# Shaping a minibinder against dihydroneopterin triphosphate diphosphatase

The target is dihydroneopterin triphosphate diphosphatase from Pseudomonadota, an enzyme of bacterial folate synthesis. The site consists of an exposed β-strand and the loops and helix around it.

Target sequence: MKLPESVLVVVHTSALDVLILERTDHPGYWQSITGSRDAIDEPLLTTCARELEEETGFTAAPQQFDDWKLSHRFEIYAHWRHRYAAGVTHNVEHVFGLCLPHRFEPRLDPREHLQFCWLNWRAAADACFSWTNVEAIQRLGRPRADRAI

Starting binder, 65 residues: QDVFFGDANGNTYILTEDEVAELMALFDEFDERALQDPGGRARFQAALSAVIQRALRRQQRRRRR

Folding the sequences together gives this model.
């Protein structure tokens, strides 16, 4: 049974190159790292680290993820609601960042992702299919002053 | 400046400046509205794949020397 609380992890360098992955189940759909909590008591930073390793083979400590204090609530598609407990209609997605000193080569599972790309933040935002992902990457490119609040 | 691409088979490559410029032009052409259209997404996928395949062939030719 899937929990209706997930993370979106924008993986980027200090130069604002952003990692995006192309979905196998929807070729042409590119995205940042994403996934739901595995348990009610799993800390969201742990979810970030677990999903990153599952999707890319890259290991980062939970403390390396930056909590952007940004979340989006959206309706779960009706045909996927059977994955959730009765009465669950919406998911809350929490946005995190991971700033790395260098790009790395992801090890992809071809059952999940076809390709990866590191692009500057503007191009990465243009390539992503999800509006929440696009908005998150666009916030990365803005002056840092508004993120301090 | 370099664009780093790879696939699930372990092939990796760095795009040339001309290939980066081609990719950036694709992203400018295919905005959110164009990508909501199934035909637009298909054209973007094909164009992106073509850039990647040319870069892969270019890199493989260099290594075969």
């Amino acid at each position: 049974m899937k929990l209706p609380e997930s993370v979106l992890v924008v993986v980027h360098t200090s130069a604002l190159d952003v990692l995006i992955l192309e979905r196998t189940d929807h070729p042409g759909y590119w995205q940042s790292i994403t996934g739901s909590r595995d348990a009610i008591d799993e800390p969201l930073l742990t979810t970030c680290a677990r999903e990153l390793e599952e999707e890319t083979g890259f290991t980062a400590a939970p403390q390396q993820f930056d909590d952007w204090k940004l979340s989006h609530r959206f309706e779960i598609y009706a045909h996927w609601r059977h994955r959730y407990a009765a009465g669950v209609t919406h998911n809350v997605e929490h946005v995190f960042g991971l700033c790395l000193p260098h790009r790395f080569e992801p090890r992809l599972d071809p059952r999940e992702h076809l390709q990866f790309c590191w692009l500057n933040w503007r191009a990465a935002a243009d390539a992503c299919f999800s509006w929440t992902n696009v908005e998150a990457i666009q916030r990365l490119g803005r002056p840092r002053a508004d993120r301090a609040i | 400046q370099d664009v780093f691409f790879g696939d699930a088979n372990g092939n990796t490559y760095i795009l040339t400046e001309d290939e980066v410029a081609e990719l950036m032009a694709l992203f400018d052409e295919f905005d959110e509205r164009a990508l909501q259209d199934p035909g637009g997404r298909a054209r973007f996928q094909a164009a992106l794949s073509a850039v990647i395949q040319r870069a892969l062939r270019r890199q493989q030719r260099r290594r075969r020397r």

Binder Phe4, Gly6 and Ala8 form backbone hydrogen bonds with target Trp118, Phe116 and Leu114, respectively, while the binder's two helices cover the surface around target Trp30 and Ala123. All structures and outcomes here come from computational prediction, not measurement. Each variant is made from, and compared with, the baseline, meaning the best design so far.

## 1. Gly6Phe, Ile14Ser and Leu35His

What happens when the binder takes Gly6Phe, Ile14Ser and Leu35His together?

The modelled interface deteriorates, and no reliable binding arrangement emerges. Binder Ile14 and Leu35 only graze the target in the baseline, whereas Gly6 pairs with target Phe116. A bulky ring might disturb that pairing, but the mutations cannot be judged separately.

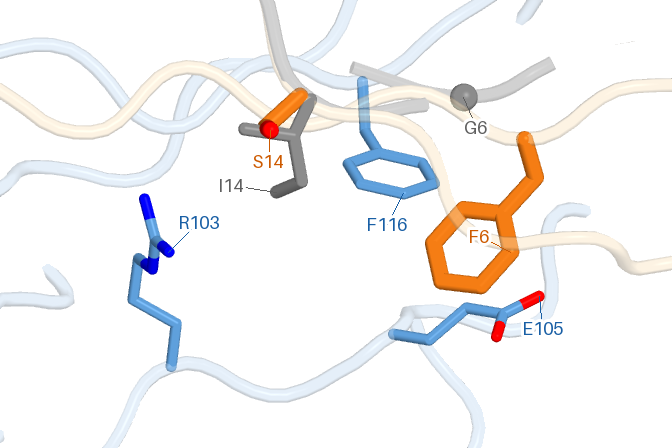
Gly6Phe and Ile14Ser overlaid on the baseline pose, with old side chains gray, new ones orange, and target Arg103, Glu105 and Phe116 blue. Each close-up shows one of several predicted models, with close polar atoms joined by dashes; the description keeps to bonds found in a majority of the models.

## 2. Asp31Leu

How does Asp31Leu, which removes a charge from the binder's first helix, fare?

It makes the modelled interface deteriorate, leaving the binder's placement uncertain. Asp31 has no consistent target partner in the baseline, so the contacts do not explain this.

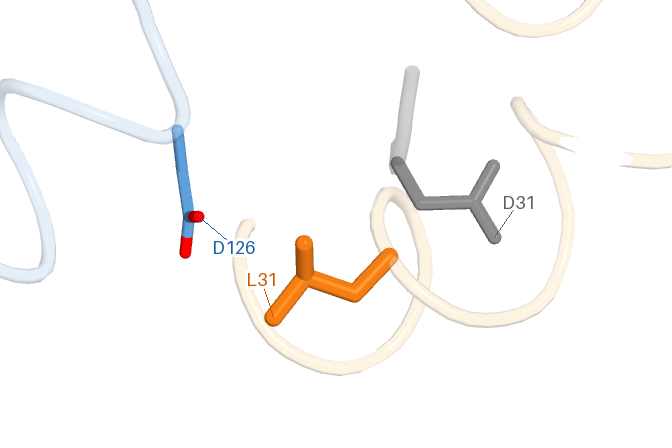
Asp31Leu beside target Asp126.

## 3. Val3Arg, Arg41Glu and Gln45Lys

What comes of redistributing charge with Val3Arg, Arg41Glu and Gln45Lys?

The modelled interface deteriorates, and the binder cannot be placed with confidence. In the baseline, Val3 rests on target Leu119, Arg41 hydrogen-bonds to target Tyr29, and Gln45 bonds to the backbone of target Pro27. Disrupting any of these could contribute.

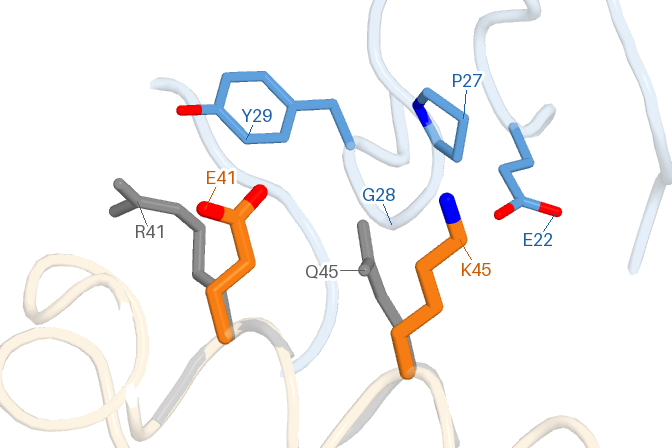
Gln45Lys and Arg41Glu overlaid on the baseline pose, near target Glu22, Pro27, Gly28 and Tyr29.

## 4. Arg41Tyr

What does Arg41Tyr do in the binder's second helix?

The modelled interface holds about level, and the mutation is not kept. Tyrosine still lies against target Tyr29, but its hydrogen bond goes to the backbone of target Pro27, a residue it also leans on. This looks like an even trade.

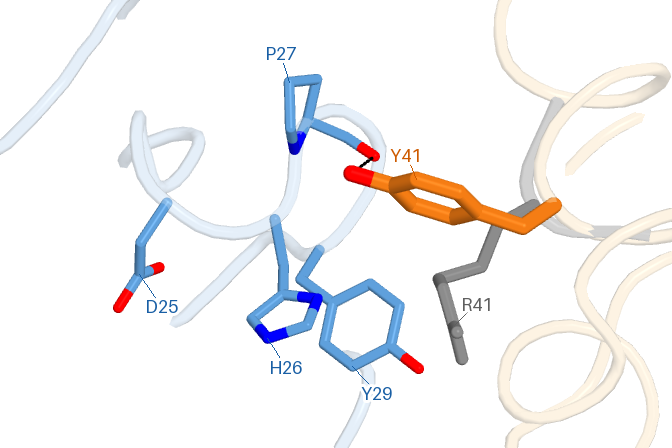
Arg41Tyr near target Pro27 and Tyr29, with the old binder overlaid on the new pose.

## 5. Ile52Leu

Does Ile52Leu, a change only in side-chain branching, matter?

Yes, the modelled interface improves, and this variant becomes the baseline. Either side chain merely brushes target Gln115, so the benefit may be indirect. Binder Phe27 moves from target Leu119 and Asp126 toward Trp30, and binder Leu35 reaches target Gly28 and Tyr29, although binder Arg41 loses its hydrogen bond to that tyrosine.

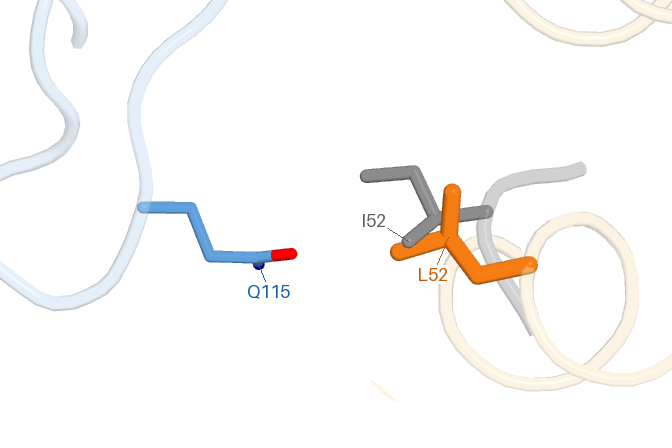
Ile52Leu beside target Gln115.

## 6. Asp31Leu, Ala42Arg and Ala46Gln

How does the new baseline respond to Asp31Leu with Ala42Arg and Ala46Gln?

Its modelled interface deteriorates. Binder Leu31 now meets target Ala127 and Phe129, while positions 42 and 46 remain without lasting contacts. Binder Glu32 loses target Phe129 and binder Leu35 loses target Gly28, so the new hydrophobic contact may come at its neighbours' expense.

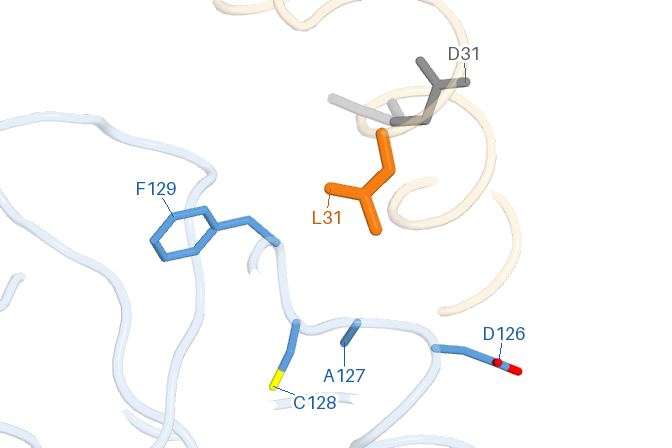
Asp31Leu with target Asp126, Ala127, Cys128 and Phe129.

## 7. Thr16Asp, Ala34Pro and Pro38Asp

What follows from Thr16Asp, Ala34Pro and Pro38Asp, all in binder loops?

The modelled interface improves, and all three join Ile52Leu in the baseline. None of these positions steadily touches the target before or after, and binder Phe4 and Glu32 even lose contact with target Arg103 and Phe129, respectively. Altered loop shape or charge might help, but no single mutation can be credited.

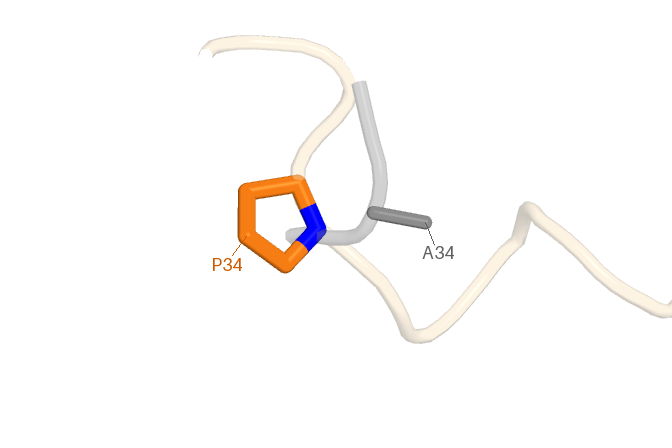
Ala34Pro, with the old binder overlaid on the new pose and no target residue close enough to draw.

## 8. Gln1Leu, Phe4Leu and Leu52Ser

Where do Gln1Leu, Phe4Leu and Leu52Ser lead?

To a modelled interface that deteriorates sharply. Binder Leu4 keeps the backbone bond to target Trp118 but exchanges target Glu105 for Arg103. Binder Leu1 only skims target Asn120, as Ser52 does target Gln115. Losing the aromatic ring at position 4 or the hydrophobic side chain at 52 could each be costly.

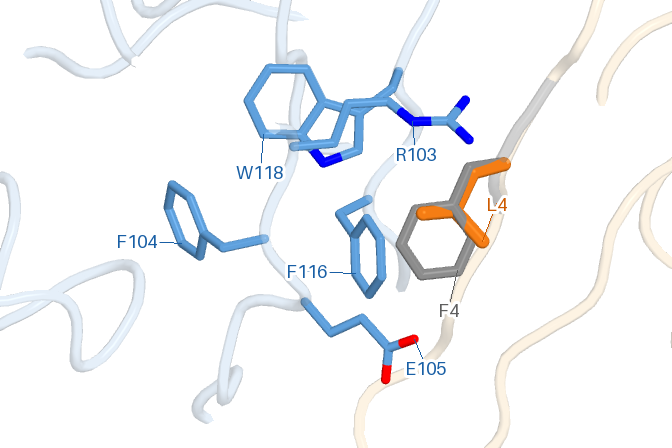
Phe4Leu among target Arg103, Glu105, Phe116 and Trp118.

## 9. Asp2Glu

What is the effect of Asp2Glu, which lengthens an acidic side chain?

The modelled interface deteriorates greatly. The salt bridge to target Arg103 survives, but the binder shifts, and its Phe5, Met24 and Leu35 leave target Trp30, Ala123 and Tyr29, respectively. Other contacts form, yet aspartate's shorter reach may hold the binder in a better position.

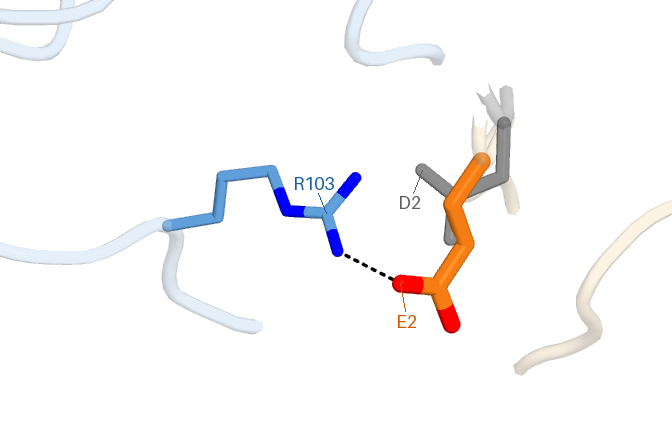
Asp2Glu beside target Arg103.

## 10. Ala8Tyr

How does Ala8Tyr suit the loop after the binder's first strand?

With tyrosine there, the modelled interface deteriorates. It retains alanine's contact with target Pro110 and backbone bond to target Leu114, and adds packing against that leucine. However, the binder moves and its Phe5 parts from target Trp30, suggesting that the added bulk has a cost elsewhere.

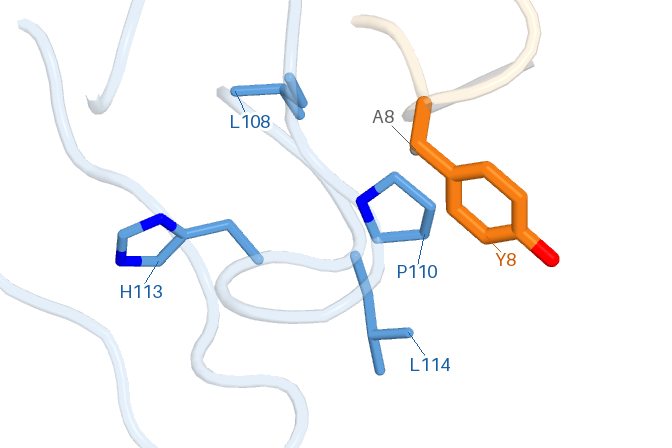
Ala8Tyr with target Leu108, Pro110, His113 and Leu114.

## 11. Ala8Trp

What does Ala8Trp do at the same position?

Again the modelled interface deteriorates. Tryptophan makes the same local contacts as tyrosine, while binder Leu35 and Gln45 lose their packing against target Tyr29 and Pro27. Together, the two variants suggest that position 8 prefers a small side chain to a large aromatic one.

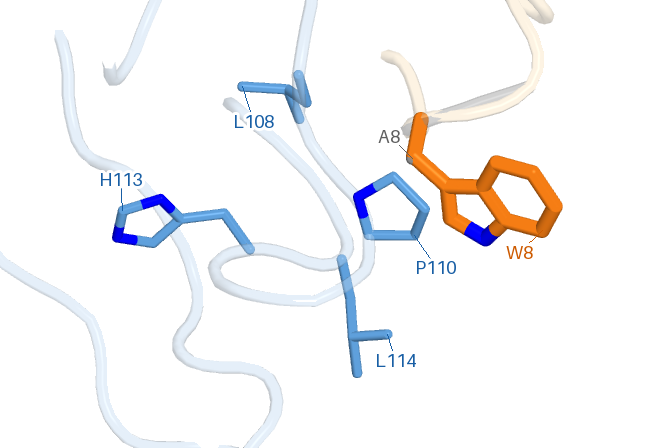
Ala8Trp with target Leu108, Pro110, His113 and Leu114.

## 12. Phe27Val, Asp31Tyr and Gln36Phe

What results when Phe27Val, Asp31Tyr and Gln36Phe rearrange the binder's aromatic groups?

The modelled interface deteriorates severely. Position 27 trades target Trp30 and Ala127 for Ala123 and Asp126, binder Tyr31 also meets Asp126, and binder Phe36 reaches target Trp131 and Val134. The binder shifts, losing contacts along target Gly28 to Trp30, and the new packing apparently fails to compensate.

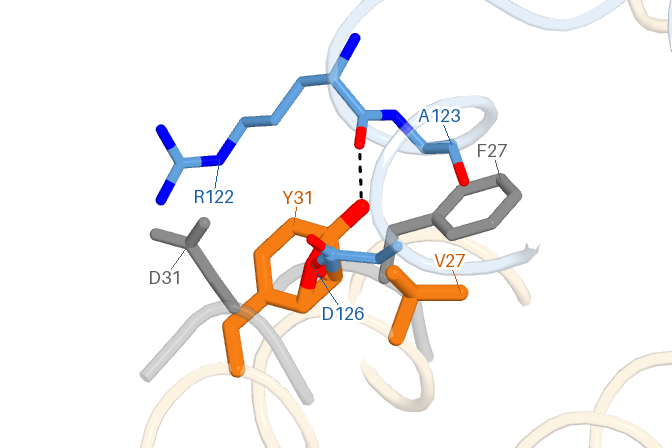
Phe27Val and Asp31Tyr near target Arg122, Ala123 and Asp126, with the old binder overlaid on the new pose.

## 13. Asp7Glu

How does Asp7Glu play out in the binder's first strand?

The modelled interface deteriorates markedly, with no dependable pose. In the baseline, Asp7 only lightly contacts target Leu108, Leu114, Gln115 and Phe116. It sits between binder residues that pair with the target backbone, so extra length may upset that pairing, though the contacts do not establish this.

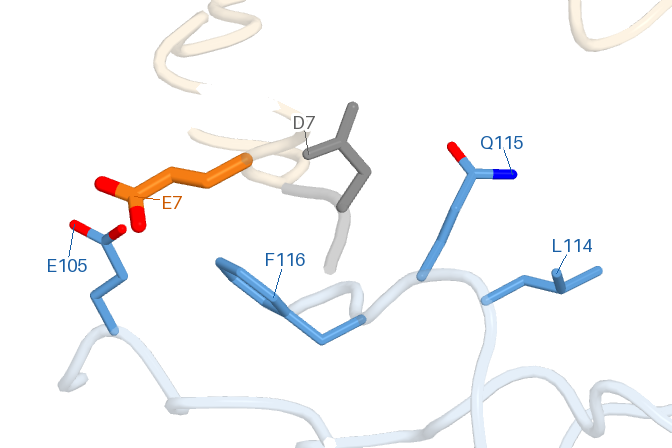
Asp7Glu overlaid on the baseline pose, near target Glu105, Leu114, Gln115 and Phe116.

## 14. Phe27Asn

What if Phe27Asn puts a polar group in the binder's first helix?

The modelled interface is essentially unchanged in quality, and the baseline keeps phenylalanine. In a shifted pose, asparagine gives up target Trp30 and Ala127, touches target Ala123 and hydrogen-bonds to target Asp126. A polar interaction seems able to stand in for the ring.

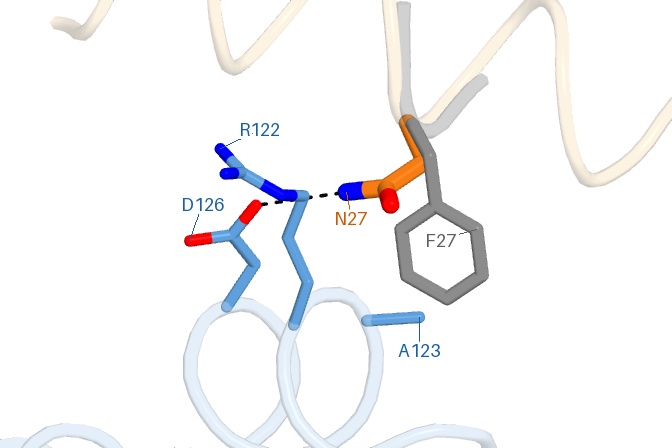
Phe27Asn near target Arg122, Ala123 and Asp126, with the old binder overlaid on the new pose.

## 15. Thr12Ala

What does Thr12Ala change in the binder's second strand?

The modelled interface improves greatly, and the mutation enters the baseline. Alanine keeps threonine's contact with target Glu105 and adds target Phe116. As the binder repositions, its Phe4 regains target Arg103 and its Ala8 reaches target Leu108, although its Phe5 leaves target Trp30. The smaller side chain may let the strands settle closer. Several of these contact changes also occur in poorer variants, so they cannot fully explain the gain.

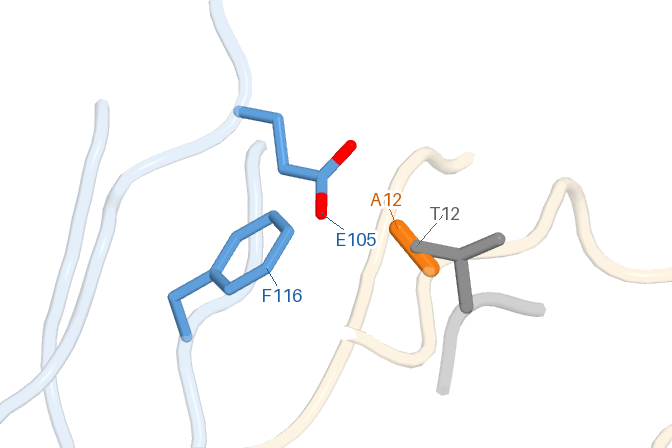
Thr12Ala beside target Glu105 and Phe116.

## 16. Ala12Gly, Phe27Arg and Leu48Tyr

How do Ala12Gly, Phe27Arg and Leu48Tyr fare together?

The modelled interface deteriorates steeply, and the prediction settles on no trustworthy pose. Glycine removes the methyl group facing target Glu105 and Phe116, arginine replaces the ring against target Ala123 and Asp126, and tyrosine enlarges the side chain on target Trp30. Any of these could be responsible.

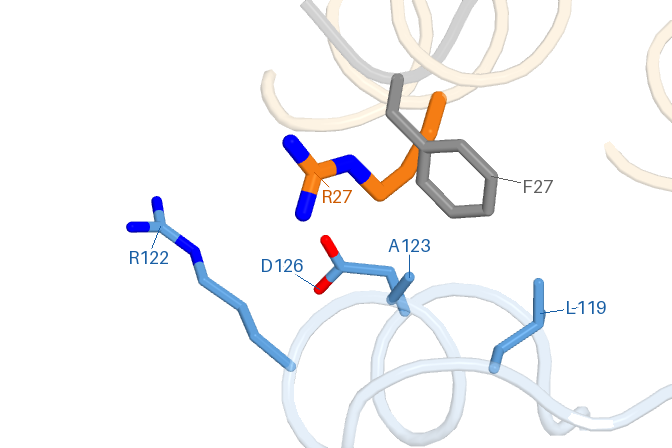
Phe27Arg with target Leu119, Arg122, Ala123 and Asp126.

## What does this target want from a binder?

The best design is variant 15, which carries Thr12Ala, Thr16Asp, Ala34Pro, Pro38Asp and Ile52Leu. Its interface is confidently predicted and greatly improved over the start.

Final sequence: QDVFFGDANGNAYILDEDEVAELMALFDEFDERPLQDDGGRARFQAALSAVLQRALRRQQRRRRR

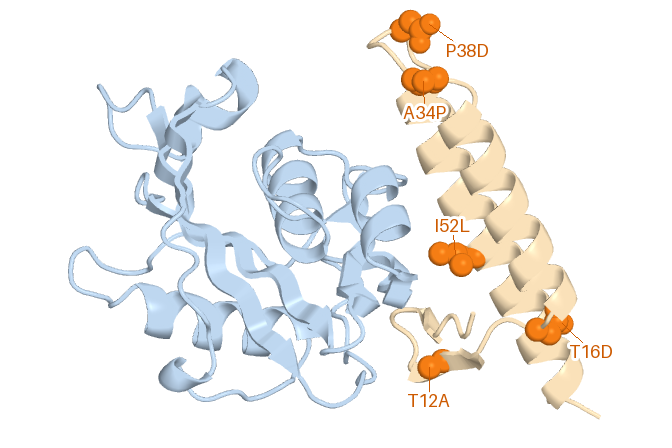
The final complex, with the target pale blue, the binder pale orange and side chains that differ from the start as orange spheres.

The predictions favor backbone pairing of binder Phe4, Gly6 and Ala8 with target Trp118, Phe116 and Leu114. Around this pairing they prefer compact side chains: alanine at binder positions 8 and 12, aspartate at 7, and aspartate at 2 for the salt bridge to target Arg103. The ring of binder Phe4 spreads across the target's strand and adjoining loop, though its value is never tested alone.

The binder's helices supply the rest of the final model. Hydrophobic Leu48 and Leu52 cover target Trp30, while polar Arg41 and Gln45 hydrogen-bond to the target backbone from Asp126 to Cys128. Binder Phe27, Phe30 and Phe44 gather around target Asp126, and position 27 tolerates asparagine in an earlier baseline.

The predictions argue against glutamate at binder positions 2 and 7, large aromatics at 8, and hydrophobic replacements for Asp31, even where the new side chain preserves or adds a contact.